# Side-chain variants of a minibinder against an archaeal gamma-butyrobetaine hydroxylase-like domain

The surface covered by the binder consisted mainly of β-strands, with a few adjoining loops, and mixed charged side chains with several leucines. It belonged to an archaeal gamma-butyrobetaine hydroxylase-like N-terminal domain-containing protein.

Target sequence: MDASDSLTDLERGKEDCVMRFADDQAFRVDYLEIRLTCPCAKCGPRQENEQRIIEFREEVMRLRLDKPKAELVGRYGLRFSWPSGCSSGIFSFPLLRGVCEEKGTLLG

Starting 80-residue minibinder: VEKIIKKAENALKNNGRDGYIFHKNAVVDASYDPEKGIVIATFEGDLDDKIAKKYGIKKGKEVEVSMEKFKKILREILLQ

This is the structural model for those sequences.
């Protein structure tokens, strides 16, 4: 059902990356957009309504997010280690696919 | 398997790009030094011990290898 959501490749650029999933679809997406979806306990409440999202985006825009390290967490997600700011979030592959579809650019 | 290896080689040879490849809980993190023509790689996760021993890999430690040797190692990881 969600086997196509598994991430197979991550190519890190300076401010964006390319994510390829098991169904061979690849997306270019800004690190900013990924970081704004961080599901950790500190970041989750920052996303619960439009006012908080606006404030959260303003704060995150000041961070340096280039070329984060990535670790697999089980068979279901990644943990990113961002150059600055909090790095506690674990991003499930469905979450990453959703960010790519909503905020990324599908590559041919 | 050969498509994945070719894509990894292309990504590494672009300036300023690093690549991660995730396969069966094995993690390959690599970058390319075009001046020396070498790949600087770290191998982590579920790396088969026979592969590690064959190529002298210590998990989590950087190794410097030619692109061709890197592709051989990557091929074995993808087939494990």
């Amino acid at each position: 059902m969600d086997a196509s959501d598994s991430l197979t490749d991550l190519e890190r650029g300076k401010e964006d990356c390319v994510m390829r999933f098991a169904d061979d679809q690849a997306f270019r997406v800004d690190y900013l957009e990924i970081r704004l979806t961080c599901p950790c306990a500190k970041c989750g409440p920052r996303q619960e309504n439009e006012q908080r999202i606006i404030e959260f985006r303003e704060e995150v825009m000041r961070l340096r997010l280039d070329k984060p390290k990535a670790e697999l967490v089980g068979r279901y997600g990644l943990r990113f280690s961002w150059p600055s700011g909090c790095s506690s979030g674990i991003f499930s592959f469905p979450l990453l696919r959703g960010v790519c579809e909503e905020k990324g650019t599908l590559l041919g | 398997v050969e498509k994945i290896i070719k894509k990894a080689e292309n990504a590494l040879k672009n300036n300023g790009r690093d690549g991660y490849i995730f396969h069966k809980n094995a993690v390959v993190d690599a970058s390319y030094d075009p001046e020396k023509g070498i790949v600087i790689a770290t191998f982590e996760g579920d790396l088969d011990d026979k592969i590690a021993k064959k190529y002298g890999i210590k998990k989590g430690k950087e190794v410097e290898v030619s692109m061709e040797k890197f592709k051989k190692i990557l091929r074995e990881i993808l087939l494990q």

All structures and binding outcomes described here were predicted by computer, and none was measured. In each round, mutations were made in the best design so far, termed the parent, and the variant was compared with it. Residues belong to the binder unless they are identified as the target's.

## 1. p.Ile4Arg

Ile4, in the first helix, was replaced by arginine. Its contacts were unknown because the starting design could not be placed reliably on the target. Predicted binding improved greatly after p.Ile4Arg, and the variant became the parent. Arg4 formed a salt bridge with target Asp9, lay against target Thr8 and hydrogen-bonded to that residue's backbone. A long, positive side chain probably anchored the helix to this acidic strand.

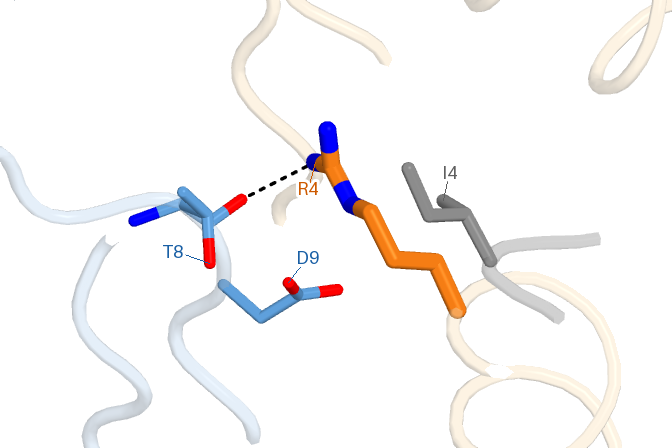
The p.Ile4Arg site with target Thr8 and Asp9, showing the old side chain in gray, the new one in orange and target residues in blue. Throughout, dashed lines are the polar contacts of just the one model drawn; the text goes by what most predictions agree on, which may be fewer bonds.

## 2. p.Ile21Asn

Ile21, in the first strand, only grazed target Thr8 and Asp9. The main predicted effect of p.Ile21Asn was a much weaker interaction, and the parent was retained. No dependable binding mode emerged for the variant. Since isoleucine had made so little contact, its hydrophobic, β-branched side chain may have served to support the binder's own strand.

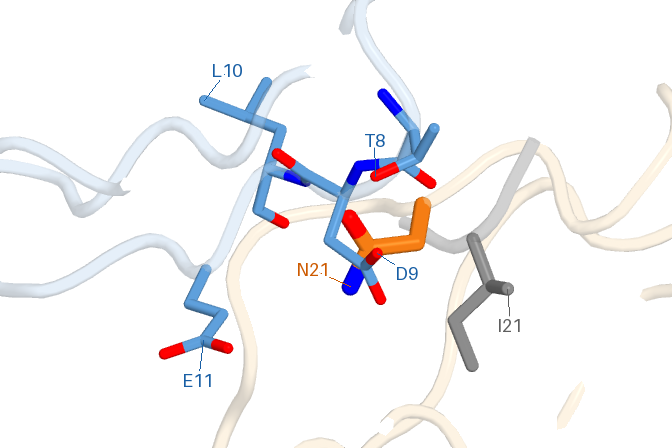
The p.Ile21Asn variant overlaid on the parent's pose, beside target Thr8, Asp9, Leu10 and Glu11.

## 3. p.Tyr20Met

Tyr20, in the first strand, paired its backbone with target Leu10. It also contacted target Leu10, Arg12, Lys69 and Ala70, hydrogen-bonding to the backbone of the last. Compared with the parent, p.Tyr20Met produced tighter predicted binding and was carried forward. Met20 kept the pairing and the packing against target Leu10, Arg12 and Ala70, but lost the other interactions. A flexible, nonpolar chain may have fitted this patch better than a rigid ring.

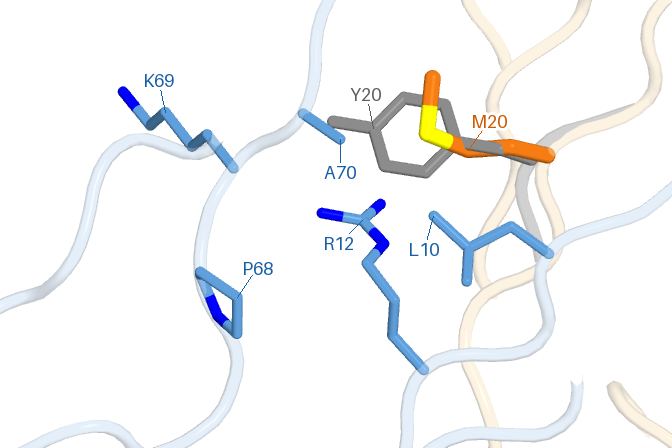
The p.Tyr20Met site with target Leu10, Arg12, Pro68, Lys69 and Ala70.

## 4. p.Phe22Asn

Further along the strand, Phe22 rested against target Leu7, Thr8, Asp9, Leu72 and Leu78 and shared a backbone hydrogen bond with target Thr8. The p.Phe22Asn change was predicted to hurt binding severely and was dropped. Asn22 kept that bond and added one to the backbone of target Leu7, but no longer packed against target Leu7, Asp9 or Leu78. A small amide was probably a poor substitute for a ring covering clustered leucines.

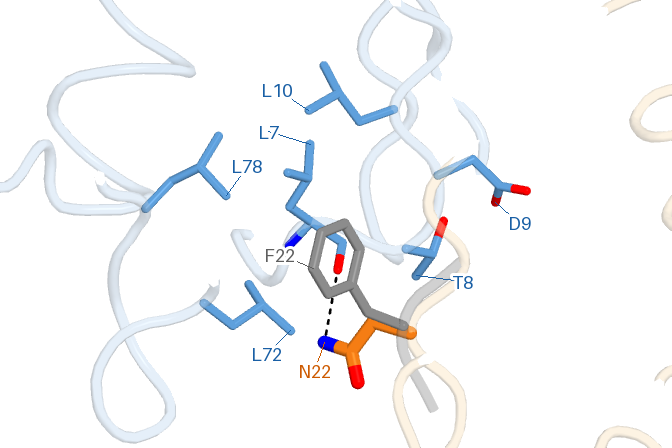
The p.Phe22Asn site with target Leu7, Thr8, Asp9, Leu10, Leu72 and Leu78.

## 5. p.Lys7Asp

Lys7, in the first helix, lay against the similarly charged target Arg20. The p.Lys7Asp variant was expected to bind about as well as the parent and was not adopted. Asp7 formed a salt bridge with target Arg20, while binder Lys3 now sat near the same arginine. The attraction may have been offset by this new repulsion, or may simply have been worth little.

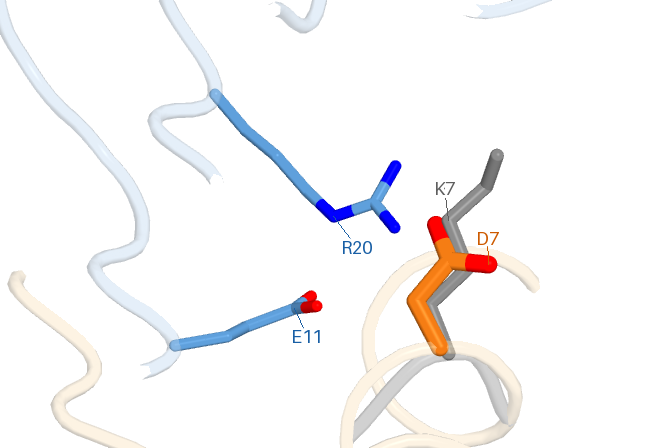
The p.Lys7Asp site with target Glu11 and Arg20.

## 6. p.Ala11Phe

Ala11, also in the first helix, touched target Glu11. The p.Ala11Phe variant was classed by prediction as a probably worse binder and was set aside. Phe11 reached no additional partner. Nearby, Arg17 exchanged a hydrogen bond to the backbone of target Asp16 for one to that of target Glu11, and both Arg17 and Asp18 lost some packing. The larger ring may have crowded this region.

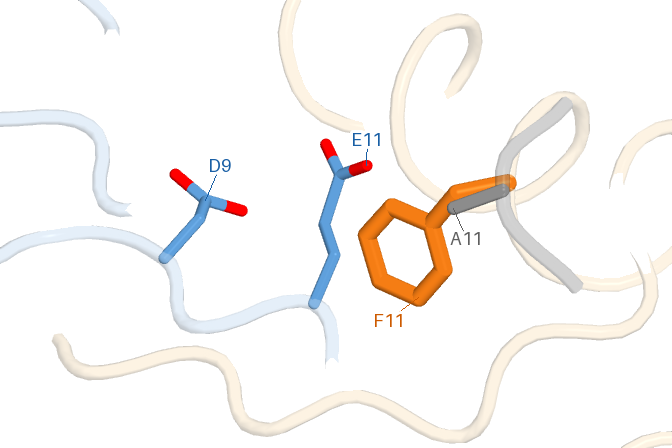
The p.Ala11Phe site with target Asp9 and Glu11.

## 7. p.Lys3Glu, p.Lys7Arg and p.Gly19Val

In the first helix, Lys3 had no lasting target contact and Lys7 adjoined target Arg20. In the first strand, Gly19 brushed target Leu10 and Glu11. Predicted binding improved after p.Lys3Glu, p.Lys7Arg and p.Gly19Val together, and all three were carried forward.

The new residues made essentially the same contacts as the old, but hydrogen bonds appeared elsewhere: between the Gly16 backbone and target Lys67, between Arg17 and the backbone of target Glu11, and between Asn25 and target Arg75. Valine may have steadied the strand, although no single mutation could be credited.

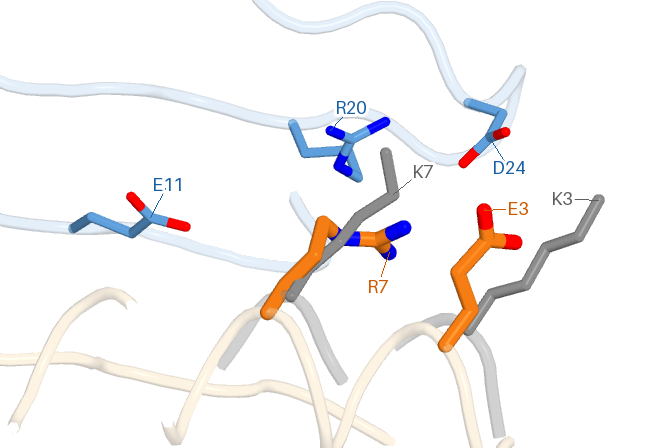
The p.Lys7Arg and p.Lys3Glu sites with target Glu11, Arg20 and Asp24.

## 8. p.Arg4Thr

Arg4 linked the helix to target Asp9 and the backbone of target Thr8. The central finding for p.Arg4Thr was a weaker modelled interaction, so arginine stayed. Thr4 scarcely reached target Asp9, which paired with binder Arg7 instead, and Glu3 approached the like charge of target Asp24. Threonine probably lacked the length and charge to hold the target strand.

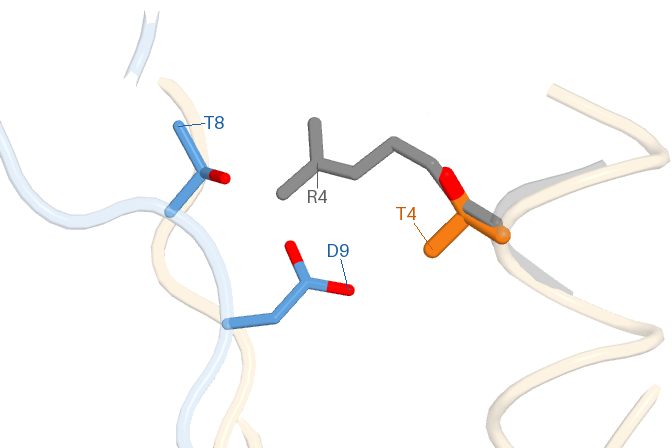
The p.Arg4Thr site with target Thr8 and Asp9.

## 9. p.Asp46Tyr

Asp46 occupied a loop and made no persistent contact with the target. Relative to the parent, p.Asp46Tyr gave roughly equivalent predicted binding and was not kept. Tyr46 likewise found no partner, suggesting that the position lay outside the working interface. The hydrogen bond from Asn25 to target Arg75 disappeared at no evident cost.

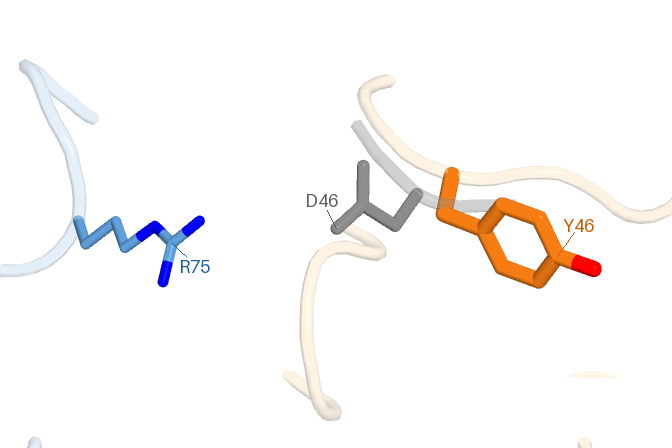
The p.Asp46Tyr site with target Arg75.

## 10. p.Val19Arg, p.Met20Arg and p.Asn25Pro

Val19 lightly touched target Leu10 and Glu11, Met20 lay against target Leu10, Arg12 and Ala70, and the loop residue Asn25 hydrogen-bonded to target Arg75. Combining p.Val19Arg, p.Met20Arg and p.Asn25Pro was predicted to hurt binding greatly, and the parent stood.

Arg19 formed salt bridges with target Asp9 and Glu11, whereas Pro25 made no stable contact. Binder Arg20 kept the strand pairing and hydrogen-bonded to the backbone of target Ala70, but lost the packing against target Leu10 and Arg12. That loss may have outweighed the new ion pairs, though the three effects were not separated.

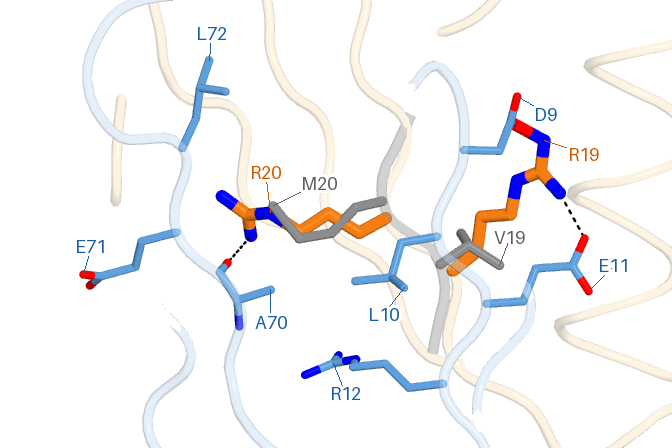
The p.Met20Arg and p.Val19Arg sites with target Asp9 to Arg12 and Ala70 to Leu72.

## 11. p.Arg7Ile, p.Asp18Phe and p.Val19Ala

Arg7 adjoined target Arg20, and Val19 made only glancing contacts. Asp18, in the first strand, paired its backbone with target Arg12 and formed a salt bridge with target Lys67. The variant carrying p.Arg7Ile, p.Asp18Phe and p.Val19Ala was expected to bind far less tightly than the parent and was discarded.

Ile7 and Phe18 both met target Glu11, while Ala19 remained marginal. Phe18 still had a backbone hydrogen bond to target Arg12, but target Lys67 lost both the salt bridge and its bond with binder Gly16. Releasing this lysine plausibly contributed, although no mutation was tested alone.

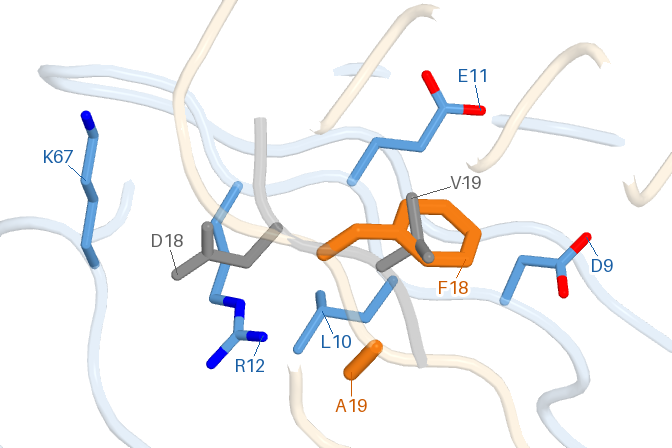
The p.Asp18Phe and p.Val19Ala sites with target Asp9 to Arg12 and Lys67.

## 12. p.Met20Glu

Met20 covered target Leu10, Arg12 and Ala70. The prediction marked p.Met20Glu as a probably poorer binder, and methionine was retained. Glu20 preserved the strand pairing and gained a salt bridge with target Arg12, but lost contact with target Ala70. Asp18 also stopped packing against target Arg12. Nonpolar coverage seemed more valuable here than a complementary charge.

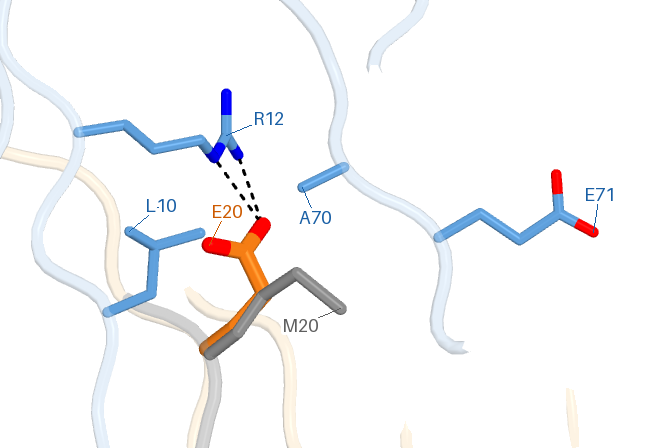
The p.Met20Glu site with target Leu10, Arg12, Ala70 and Glu71.

## 13. p.Val19Tyr

Val19 sat just within reach of target Leu10 and Glu11. Predicted binding remained comparable after p.Val19Tyr, and the parent was unchanged. Tyr19 lay against target Asp9 and Glu11 and hydrogen-bonded to the former. Arg17 traded its bond to the backbone of target Glu11 for a salt bridge with that residue, and Asn25 released target Arg75. These gains and losses may have cancelled.

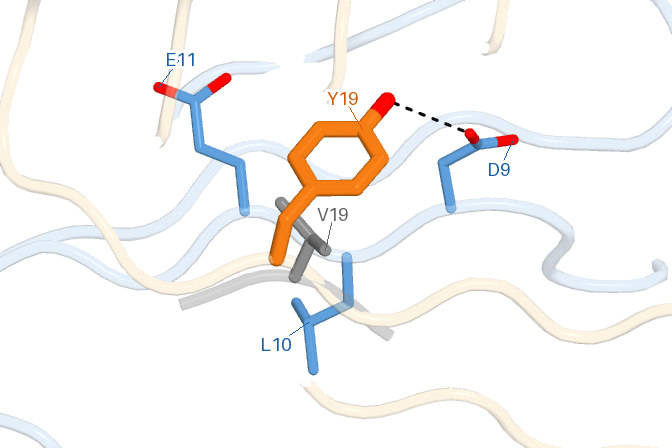
The p.Val19Tyr site with target Asp9, Leu10 and Glu11.

## 14. p.Val19Trp

Val19, with its faint contacts to target Leu10 and Glu11, was next replaced by tryptophan. The key point about p.Val19Trp was that it greatly weakened the predicted interaction, so valine stayed. Trp19 showed the same contacts as Tyr19, with the same shifts elsewhere, and these therefore did not explain the result. The bulkier indole may have been harder to accommodate.

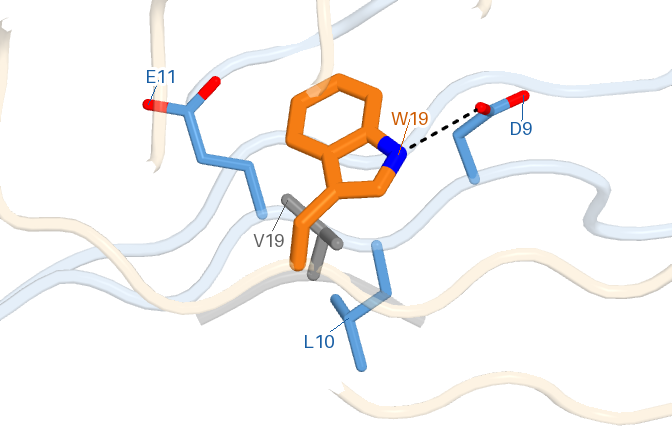
The p.Val19Trp site with target Asp9, Leu10 and Glu11.

## 15. p.Arg4Leu, p.Arg17Tyr and p.Asn25Asp

Arg4 held target Thr8 and Asp9, and Asn25 bonded to target Arg75. The loop residue Arg17 lay along target Glu11, Arg12 and Gly13, hydrogen-bonded to the backbones of target Glu11 and Asp16, and formed a salt bridge with the latter. Compared with the parent, p.Arg4Leu, p.Arg17Tyr and p.Asn25Asp together produced looser predicted binding and were not adopted.

Leu4 hardly touched target Asp9. Tyr17 kept the packing and hydrogen-bonded to target Asp16 and Arg28, while Asp25 formed a salt bridge with target Arg75. Losing the ion pairs made by the binder's arginines probably outweighed these gains, but each mutation's share was unresolved.

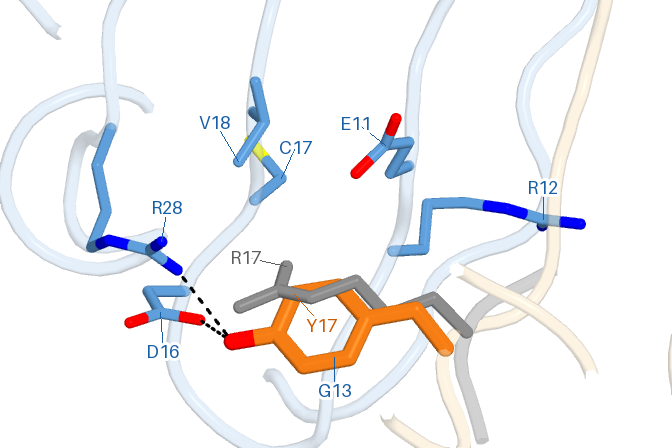
The p.Arg17Tyr site with target Glu11 to Gly13, Asp16 to Val18 and Arg28.

## 16. p.Arg17Ile, p.Asp18Tyr and p.Phe22Gln

Arg17 and Asp18 formed salt bridges with target Asp16 and Lys67, respectively, and Phe22 covered target Leu7, Leu72 and Leu78. The combination of p.Arg17Ile, p.Asp18Tyr and p.Phe22Gln was computed to hurt binding severely and was dropped.

Ile17 touched only target Glu11. Tyr18 and Gln22 maintained the backbone pairing, but both salt bridges and the leucine packing at position 22 were gone. Although the mutations were not isolated, the result suggested, as in round 4, that strand pairing needed side-chain support.

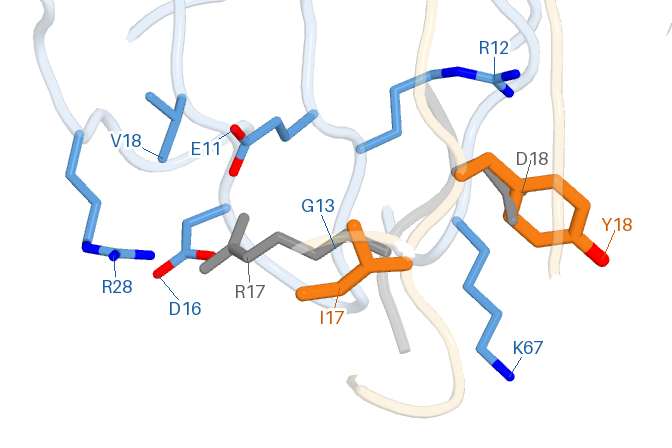
The p.Arg17Ile and p.Asp18Tyr sites with target Glu11 to Gly13, Asp16, Val18, Arg28 and Lys67.

## 17. p.Met20Tyr

Met20, resting against target Leu10, Arg12 and Ala70, was returned to its starting identity. The p.Met20Tyr variant was expected to bind less tightly than the parent and was not kept. Tyr20 contacted the same residues and added a hydrogen bond to the backbone of target Ala70, while Arg7 gained a salt bridge with target Asp24. The contacts did not account for the decline, but it agreed with round 3.

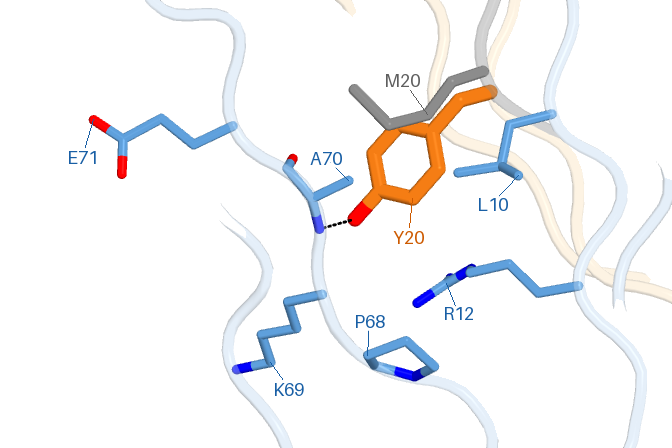
The p.Met20Tyr site with target Leu10, Arg12 and Pro68 to Glu71.

## 18. p.Arg4Ala

Arg4 engaged target Asp9 and the backbone of target Thr8. The p.Arg4Ala variant was predicted to be a probably worse binder, and the parent was retained. Ala4 had no sustained target contact. As in round 8, Arg7 took over the salt bridge with target Asp9 without restoring predicted binding, suggesting that the placement of the arginine mattered as well as its charge.

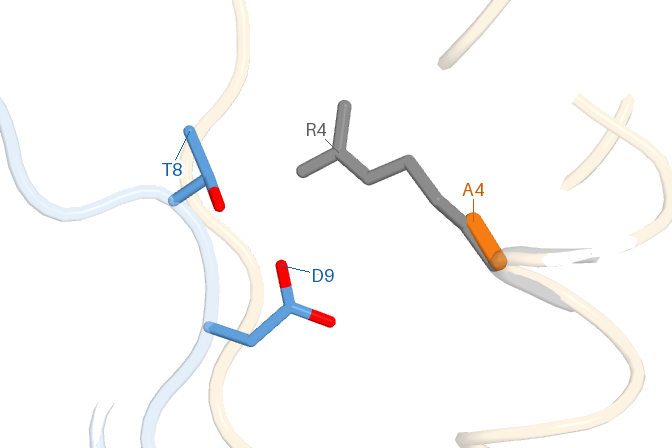
The p.Arg4Ala site with target Thr8 and Asp9.

## Final design and interface preferences

The best design was the round 7 variant, which carried p.Lys3Glu, p.Ile4Arg, p.Lys7Arg, p.Gly19Val and p.Tyr20Met. Its interface was modelled with confidence, and its predicted binding was far better than that of the starting design.

Final sequence: VEERIKRAENALKNNGRDVMIFHKNAVVDASYDPEKGIVIATFEGDLDDKIAKKYGIKKGKEVEVSMEKFKKILREILLQ

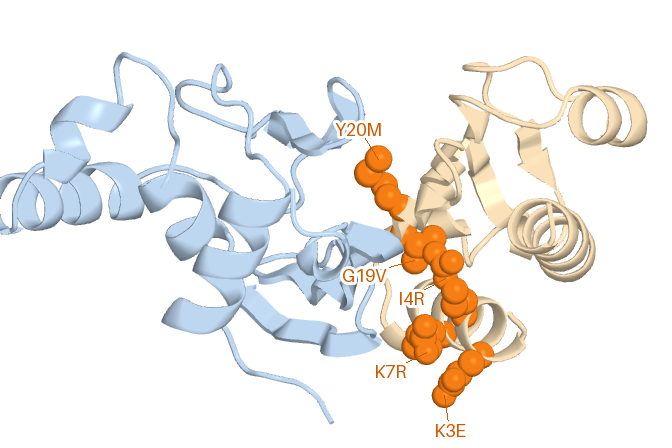
The final complex, with the target in pale blue, the binder in pale orange and side chains that differ from the start as orange spheres.

The predictions favored a binder strand whose positions 18, 20 and 22 paired with the backbones of target Arg12, Leu10 and Thr8. On that strand, they favored hydrophobic phenylalanine at 22 over the target's leucines, flexible methionine at 20 and isoleucine at 21. In the helix, they favored arginine at 4, reaching target Thr8 and Asp9, and a small residue at 11. Arg17 and Asp18 complemented target Asp16 and Lys67, although the evidence for them came only from combined mutations.

Position 7 tolerated charge reversal, and positions 19 and 46 tolerated tyrosine. The predictions disfavored shorter, uncharged residues at 4, phenylalanine at 11, tryptophan at 19, tyrosine or glutamate at 20, and asparagine at 21 or 22, even in cases where the replacement added a hydrogen bond or salt bridge.